# Reshaping a nanobody interface on aminoacrylate peracid reductase

The starting design is a nanobody modelled against a site made mostly of loops on its target, aminoacrylate peracid reductase. Every structure and binding outcome here comes from computation, not measurement.

Target sequence: MTIQRIRPSSRFCEVSIHNGVAYFAGQVPETTVEKNAYEQTKEVLSLIDQLLVEIGSHKSHILNAQVFLADMQDYAQFNQAWDEWVDVENPPSRATVEAKLAISAWKVEIVITAAV

Starting nanobody: EVQLVESGGGLVQPGGSLRLSCAASGRTFSTYHTGWFRQAPGQEREFVALIFPAGNYTDYSDSAKGRFTISRDNAKNTVYLQMNSLKPEDTGVYFCAAFDKHSGGWDYWGQGTQVTVSS

Predicted complex (target, then binder):
């Protein structure tokens, strides 16, 4: 049994891969932290795409997305970015909930699993 | 793992200034969010300031705004807290802390450096 780990540290790694499924660490904005939820979501989805490429996968292979919004009033802006990005022929399952995020400037955090 | 060591504390009169340094060793410091916290005797540790890994975002407690400035030098693996217009209520032990963006909290802490503001 082999588990591949991308960038492991003592407490976590960025991606774990087992039996053809990749489990991603939560993705948060870094450069758009002063911008609205639409722009922050665009950055987060871009980071997800970069990680997918790194492991040889694609957004059409995403299985599940767990979305955390700091404020549900941002739901429409979040969905605007999501709808522009999502593969409409292969959408993942998704849950969106409100949660206090670790840094107050973060409006969105997304955790995905994907087939590899 | 990252290890954090604070320096620059001391005794200063009200209205004075101090510059604290937090030197990091271990894994790449440039990927960590870094902050300063302080603790007065018998009180809970309180947030003072934070800075993002790239230095593109800073945040301050209400008591620090306008008087304190956090900055970082990733080439030297060091974060600074410039404290101006110091007041007796700023007295306490100042701790440097860090966390990775994937963490849910501040995982790494220094030993602290004492700041005392009194005449």
């Amino acid at each position: 049994m082999t588990i591949q780990r991308i960038r492991p540290s003592s407490r976590f790694c960025e991606v774990s891969i087992h039996n053809g499924v990749a489990y991603f660490a939560g993705q948060v904005p870094e450069t758009t932290v002063e911008k609205n939820a639409y722009e922050q979501t665009k950055e987060v989805l871009s980071l997800i795409d970069q990680l997918l490429v790194e492991i040889g996968s694609h957004k059409s292979h995403i299985l599940n997305a767990q979305v955390f919004l700091a404020d549900m009033q941002d739901y429409a802006q979040f969905n605007q970015a999501w709808d522009e990005w999502v593969d409409v022929e292969n959408p993942p399952s998704r849950a969106t909930v409100e949660a206090k995020l670790a840094i107050s400037a973060w409006k969105v955090e997304i955790v995905i699993t994907a087939a590899v | 793992e990252v290890q954090l060591v604070e320096s620059g504390g001391g005794l200063v009169q009200p209205g004075g200034s101090l510059r604290l340094s937090c030197a990091a060793s271990g894994r790449t410091f440039s990927t960590y969010h870094t902050g300063w916290f302080r603790q007065a005797p018998g009180q809970e540790r309180e947030f003072v300031a934070l800075i993002f890994p790239a230095g593109n975002y800073t945040d301050y407690s209400d008591s620090a705004k306008g008087r304190f400035t956090i900055s970082r030098d990733n080439a030297k693996n060091t974060v600074y807290l410039q404290m101006n217009s110091l007041k007796p209520e700023d007295t306490g032990v100042y701790f440097c802390a860090a966390f990775d963006k994937h963490s849910g909290g501040w995982d790494y802490w220094g030993q602290g450096t004492q700041v005392t503001v009194s005449s």

Numbering runs sequentially along each chain and follows no antibody scheme. The nanobody's CDR2 lies against target Val33, Ile103 and Ala105, while CDR3 spans from target Ile103 and Trp106 to Arg11, Phe12 and Glu14. Nanobody Glu1 and Arg27 hydrogen bond to target Ser10 and the Pro8 backbone, respectively. Each design is built on and compared with the baseline, the best design so far.

## CDR3 and the CDR2 aromatics

N56F+Y57L+F99M+H102Y is predicted to bind far worse than the start. In the baseline, nanobody His102 hydrogen bonds to target Glu14 and the Gly26 backbone, an arrangement the longer tyrosine may not fit. The other substitutions remove rings that rest on the target and an amide that bonds to its Glu30 backbone. No reliable pose emerges, so the cause stays open.

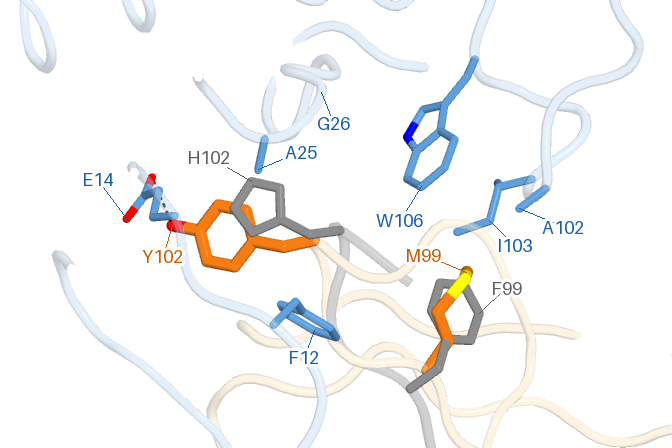
H102Y and F99M, with old side chains gray and new ones orange, appear beside target residues in blue, including Glu14, Ile103 and Trp106. In every panel, a dashed line is a polar contact in that particular model; the text goes by what most predictions agree on, which may be fewer bonds.

For D59S+F99W, the predicted effect is strongly negative. Nanobody Asp59 only grazes target Ser104, whereas Phe99 in CDR3 sits against target Ile103 and Trp106. Tryptophan may be too bulky there, though the new complex is too uncertain to show it.

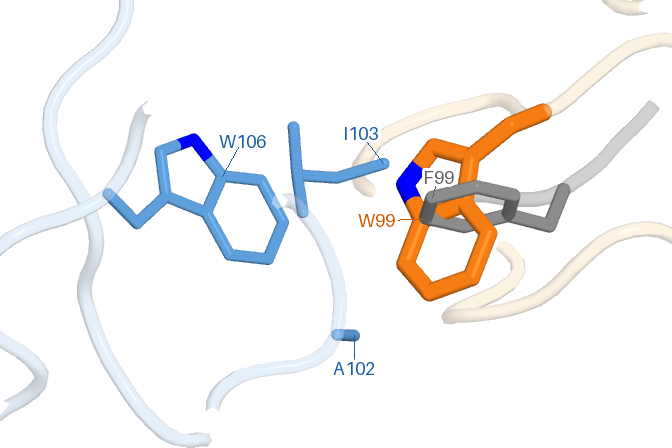
F99W is shown with target Ala102, Ile103 and Trp106.

D107E alone is predicted to diminish binding sharply. Nanobody Asp107 lies against target Arg11 and forms a salt bridge with it. Glutamate keeps the charge but adds a methylene, and the model no longer settles on a placement, suggesting that reach matters here.

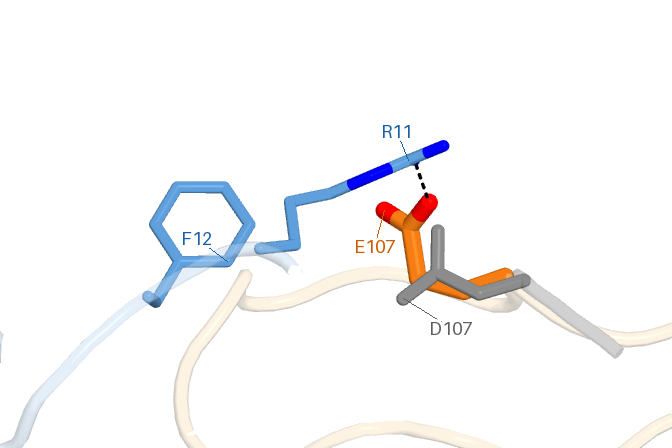
D107E is shown with target Arg11 and Phe12.

Predicted affinity is much lower with L50D+F52D+D100I+H102W. Nanobody Phe52 covers target Val33 and Ile103, and Leu50 brushes the latter, so the aspartates would bring charge to a nonpolar surface. In CDR3, Asp100 and His102, both touching target Phe12, become more hydrophobic. Any of these changes could explain the lack of a dependable pose.

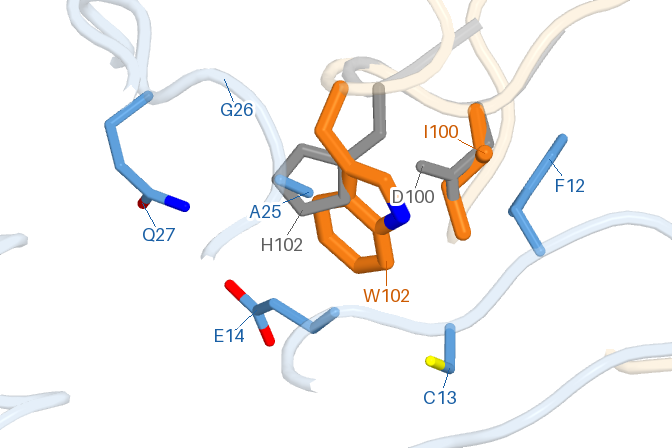
H102W and D100I appear with target Phe12, Glu14, Ala25 and Gly26.

H33N+F52L+Y57N+D100Y is also predicted to bind far worse. Nanobody Phe52 and Tyr57 both lean on target Val33, and smaller side chains may leave it poorly covered. But the lightly engaged His33 in CDR1 and Asp100 in CDR3 change too, and the new contacts cannot be trusted.

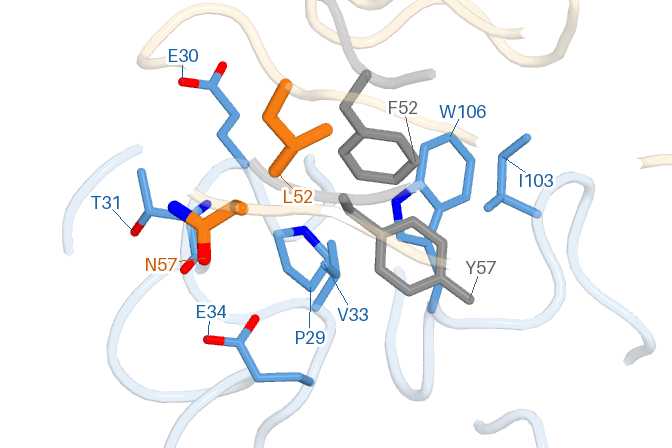
F52L and Y57N appear with target Val33, Glu34 and Ile103.

F99Y has a large negative predicted effect. It adds only a hydroxyl to the ring facing target Ile103 and Trp106, yet leaves no convincing pose. A plausible reading is that this nonpolar spot has little room for an added polar group.

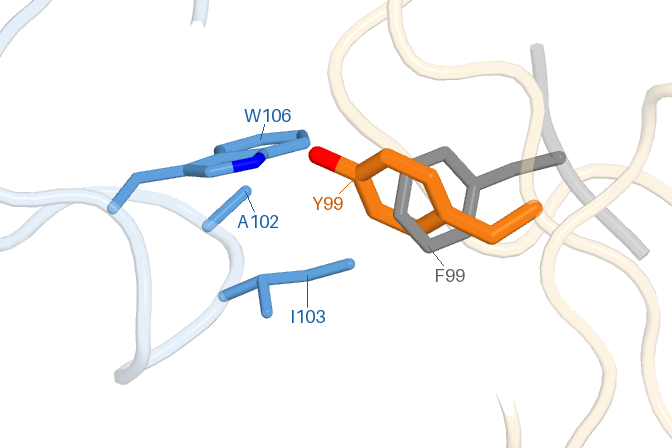
F99Y is shown with target Ala102, Ile103 and Trp106.

N56I+D107Y is predicted to diminish binding greatly. Isoleucine cannot reproduce the side-chain hydrogen bonding of nanobody Asn56, which engages the target's Glu30 backbone, and tyrosine cannot form a salt bridge with target Arg11. Either loss could underlie the poorly defined complex.

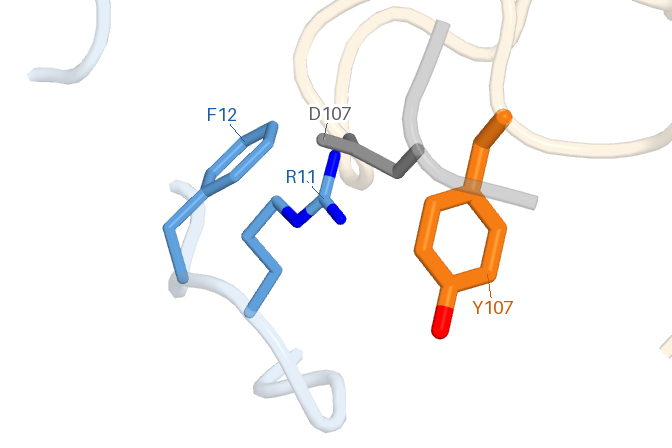
D107Y is shown with target Arg11 and Phe12.

With F52L+K101H, predicted affinity is far lower. Nanobody Lys101 runs along target Val28 and Glu30, where a shorter, mostly neutral histidine may fit less well. The ring over target Val33 and Ile103 also disappears, and no firm pose helps separate the effects.

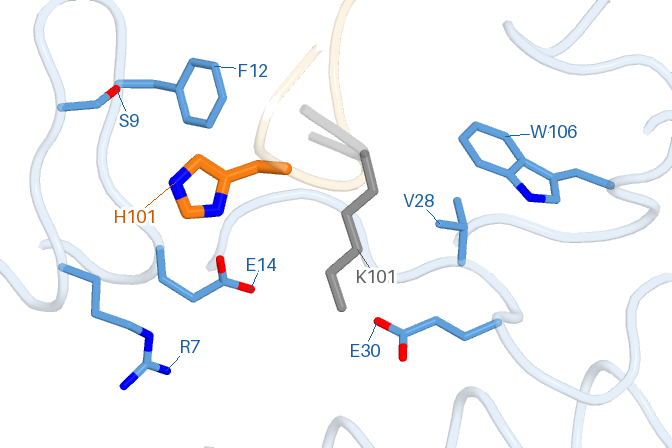
K101H appears with target Glu14, Val28 and Glu30.

## CDR1, CDR3 and the surface around target Ile103

H33L+P53K+G55A+S103G is predicted to bind better and becomes the baseline. Where nanobody His33 only skimmed target Glu30 and Trp106, Leu33 rests on target Ile103. The new Ala55 methyl meets target Thr31, and the nanobody's unchanged Tyr32 now lies against target Val28, Glu30 and Trp106.

Nanobody Lys53 and Gly103 make no lasting contact, so Ser103's packing on target Phe12 is gone. Target Glu30 also loses its hydrogen bond from nanobody Asn56 and its packing with Lys101. The new nonpolar contacts may outweigh these losses, but no single substitution can be credited.

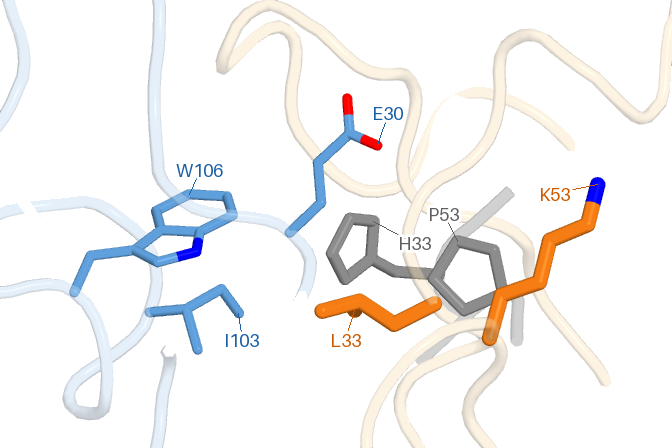
H33L and P53K appear with target Glu30, Ile103 and Trp106.

The predicted effect of R27W+A55Q+H102M+W106M is strongly negative. It replaces nanobody Arg27, bonded to the target's Pro8 backbone, along with Ala55 at target Thr31 and His102 at target Glu14 and Ala25. The nanobody's own Trp106 hardly reaches the target, making it a less obvious cause, but the resulting pose is unreliable.

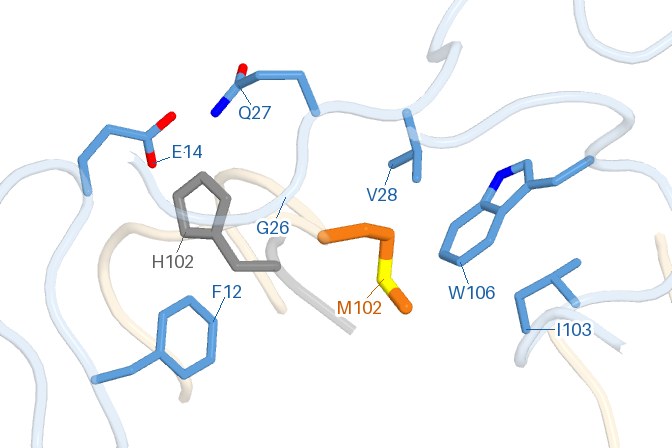
H102M is shown with target Phe12, Glu14 and Gly26.

K101R+G105Y is predicted to bind worse. Nanobody Lys101 forms salt bridges with target Glu14 and Glu30 in this baseline, and arginine keeps only the latter. Nanobody Tyr105 reaches target Ala102, where glycine had no stable contact. The lost charge pairing may cost more than the ring adds.

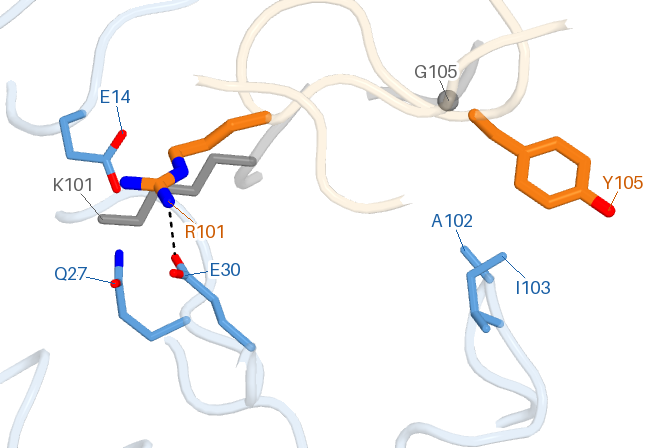
K101R and G105Y appear with target Glu14, Glu30 and Ala102.

Y32L+F99I is predicted to boost binding, and both substitutions are carried forward. Nanobody Leu32 keeps target Glu30 and Trp106 but gives up Val28, while Ile99 keeps target Ile103 and releases Ala102 and Trp106. Nanobody Leu33 now extends to target Trp106, and Asp107 shifts its packing from target Arg11 to Phe12. Smaller aliphatic side chains may let the loops settle better, even though each touches less.

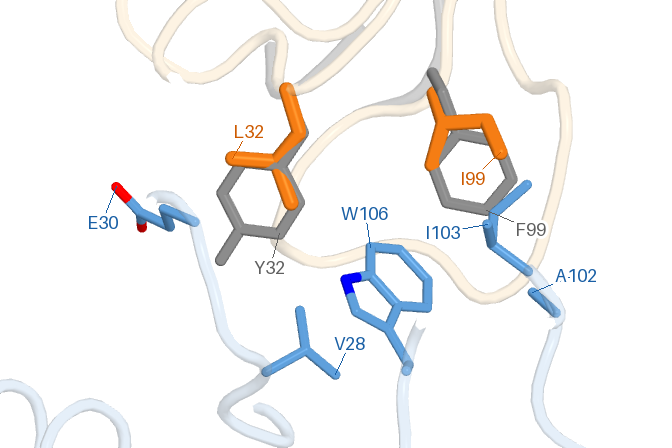
Y32L and F99I appear with target Val28, Glu30, Ile103 and Trp106.

Predicted affinity is higher with G105Y alone, which joins the baseline. Tyrosine again lies against target Ala102, probably adding useful packing that glycine cannot supply. This points to K101R as the liability in the earlier pair, although the baseline has changed in between.

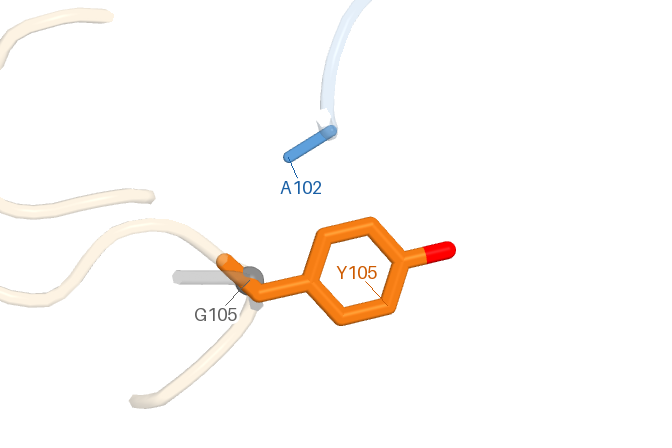
G105Y is shown with target Ala102.

## CDR1 and CDR2 along the target's Glu30–Glu34 loop

R27Q+F29M+F52L+Y57W is predicted to bind much worse. Nanobody Gln27 and Met29 let go of target Pro8 and Arg7, respectively. Leu52 in CDR2 holds target Val33 but loses Ile103 and Trp106, and Trp57 preserves tyrosine's packing without the backbone hydrogen bond to target Glu34. Nanobody Ala55 and Ile99 also lose their packing, suggesting that the disturbance spreads.

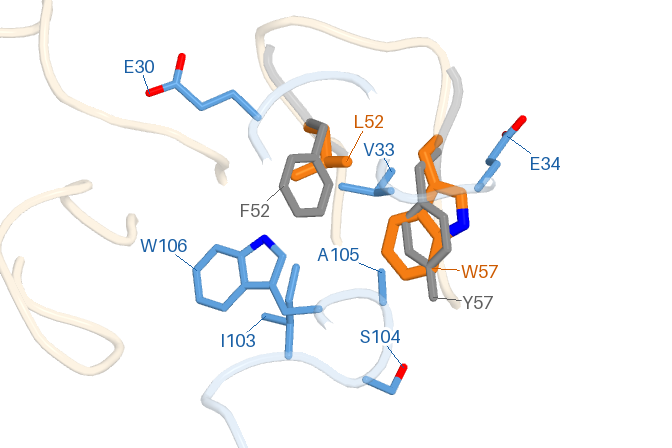
Y57W and F52L appear with target Val33, Glu34, Ile103 and Trp106.

For R27T+L32Y+L33S+D100V, predicted affinity is far lower. Nanobody Tyr32 was accommodated earlier, so suspicion falls more on the rest. Serine offers little to target Ile103 and Trp106 compared with leucine, threonine may not reach target Pro8, and valine alters the contact with target Phe12. The modelled pose is too doubtful to decide among them.

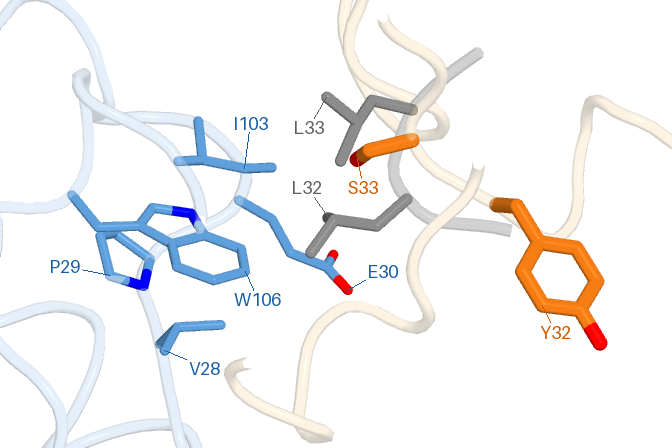
L32Y and L33S appear with target Glu30, Ile103 and Trp106.

F52Y+Y57H is predicted to diminish binding severely. Both new rings still meet target Val33, but nanobody Tyr52 loses target Ile103 and Trp106, and His57 loses target Ala105 and the backbone hydrogen bond to Glu34. Nanobody Arg27 gains a bond to the target's Arg7 backbone, apparently too little to make up for rings that no longer bridge the target's loops.

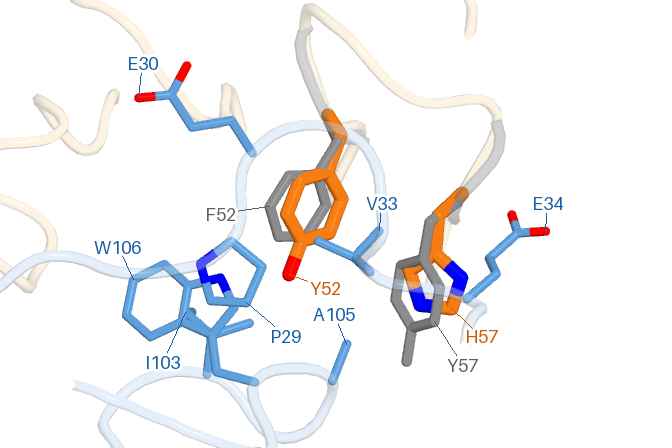
F52Y and Y57H appear with target Val33, Glu34, Ile103 and Ala105.

R27N+L33H has a strongly negative predicted effect. Nanobody Asn27 drops the bond to target Pro8, and His33 only brushes target Ile103 and Trp106, which leucine covered. Nanobody Leu32 and Ala55 lose their packing too. CDR3 regains contacts with target Arg11, Gly26 and Val28, suggesting a slide back toward the starting arrangement.

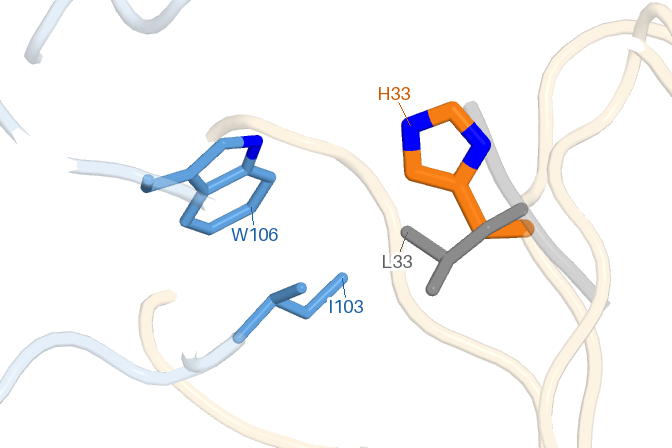
L33H is shown with target Ile103 and Trp106.

A54K+W106Y leaves predicted affinity about the same, and the baseline stands. Where nanobody Ala54 made only glancing contact, lysine forms a salt bridge with target Glu30 and lies against Thr31. Nanobody Tyr106, like the tryptophan it replaces, just grazes target Ile103. The contacts do not explain why no gain follows.

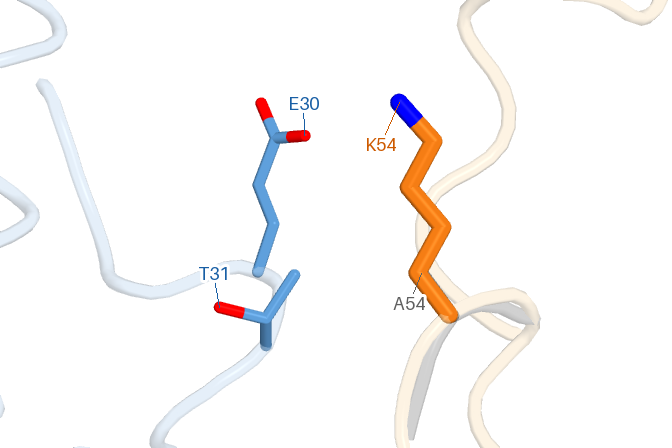
A54K is shown with target Glu30 and Thr31.

## The whole interface

The best design carries Y32L+H33L+P53K+G55A+F99I+S103G+G105Y. It is predicted to bind far better than the start, with a confidently modelled interface.

Final nanobody: EVQLVESGGGLVQPGGSLRLSCAASGRTFSTLLTGWFRQAPGQEREFVALIFKAANYTDYSDSAKGRFTISRDNAKNTVYLQMNSLKPEDTGVYFCAAIDKHGGYWDYWGQGTQVTVSS

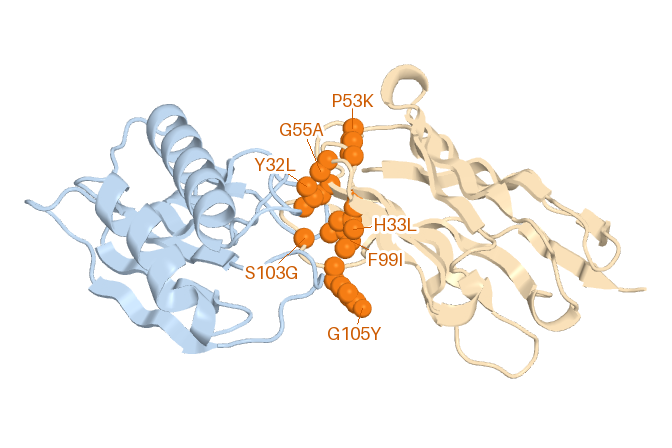
The final complex shows the target in pale blue and the nanobody in pale orange, with side chains that differ from the start as orange spheres.

The predictions favor close nonpolar coverage of target Ile103 and Trp106, supplied by nanobody Leu32, Leu33, Ile99 and Phe52. The CDR2 rings, Phe52 and Tyr57, link that target loop to the one bearing Val33. Nanobody Ala55 adds a small contact at target Thr31, and Tyr105, on target Ala102, is the only favorable substitution isolated by a design of its own.

Around this patch, the favored designs keep nanobody Arg27 at the target's Pro8 backbone, Lys101 at target Glu30, His102 at target Glu14, Asp100 at target Phe12 and the short, acidic Asp107 at target Arg11.

The clearest things to avoid in the nanobody are tyrosine at 99 and glutamate at 107, each strongly disfavored alone despite looking conservative. Less directly, combined substitutions argue against polar side chains at 33 and against replacing Arg27, Phe52, Tyr57, Asp100, Lys101 or His102.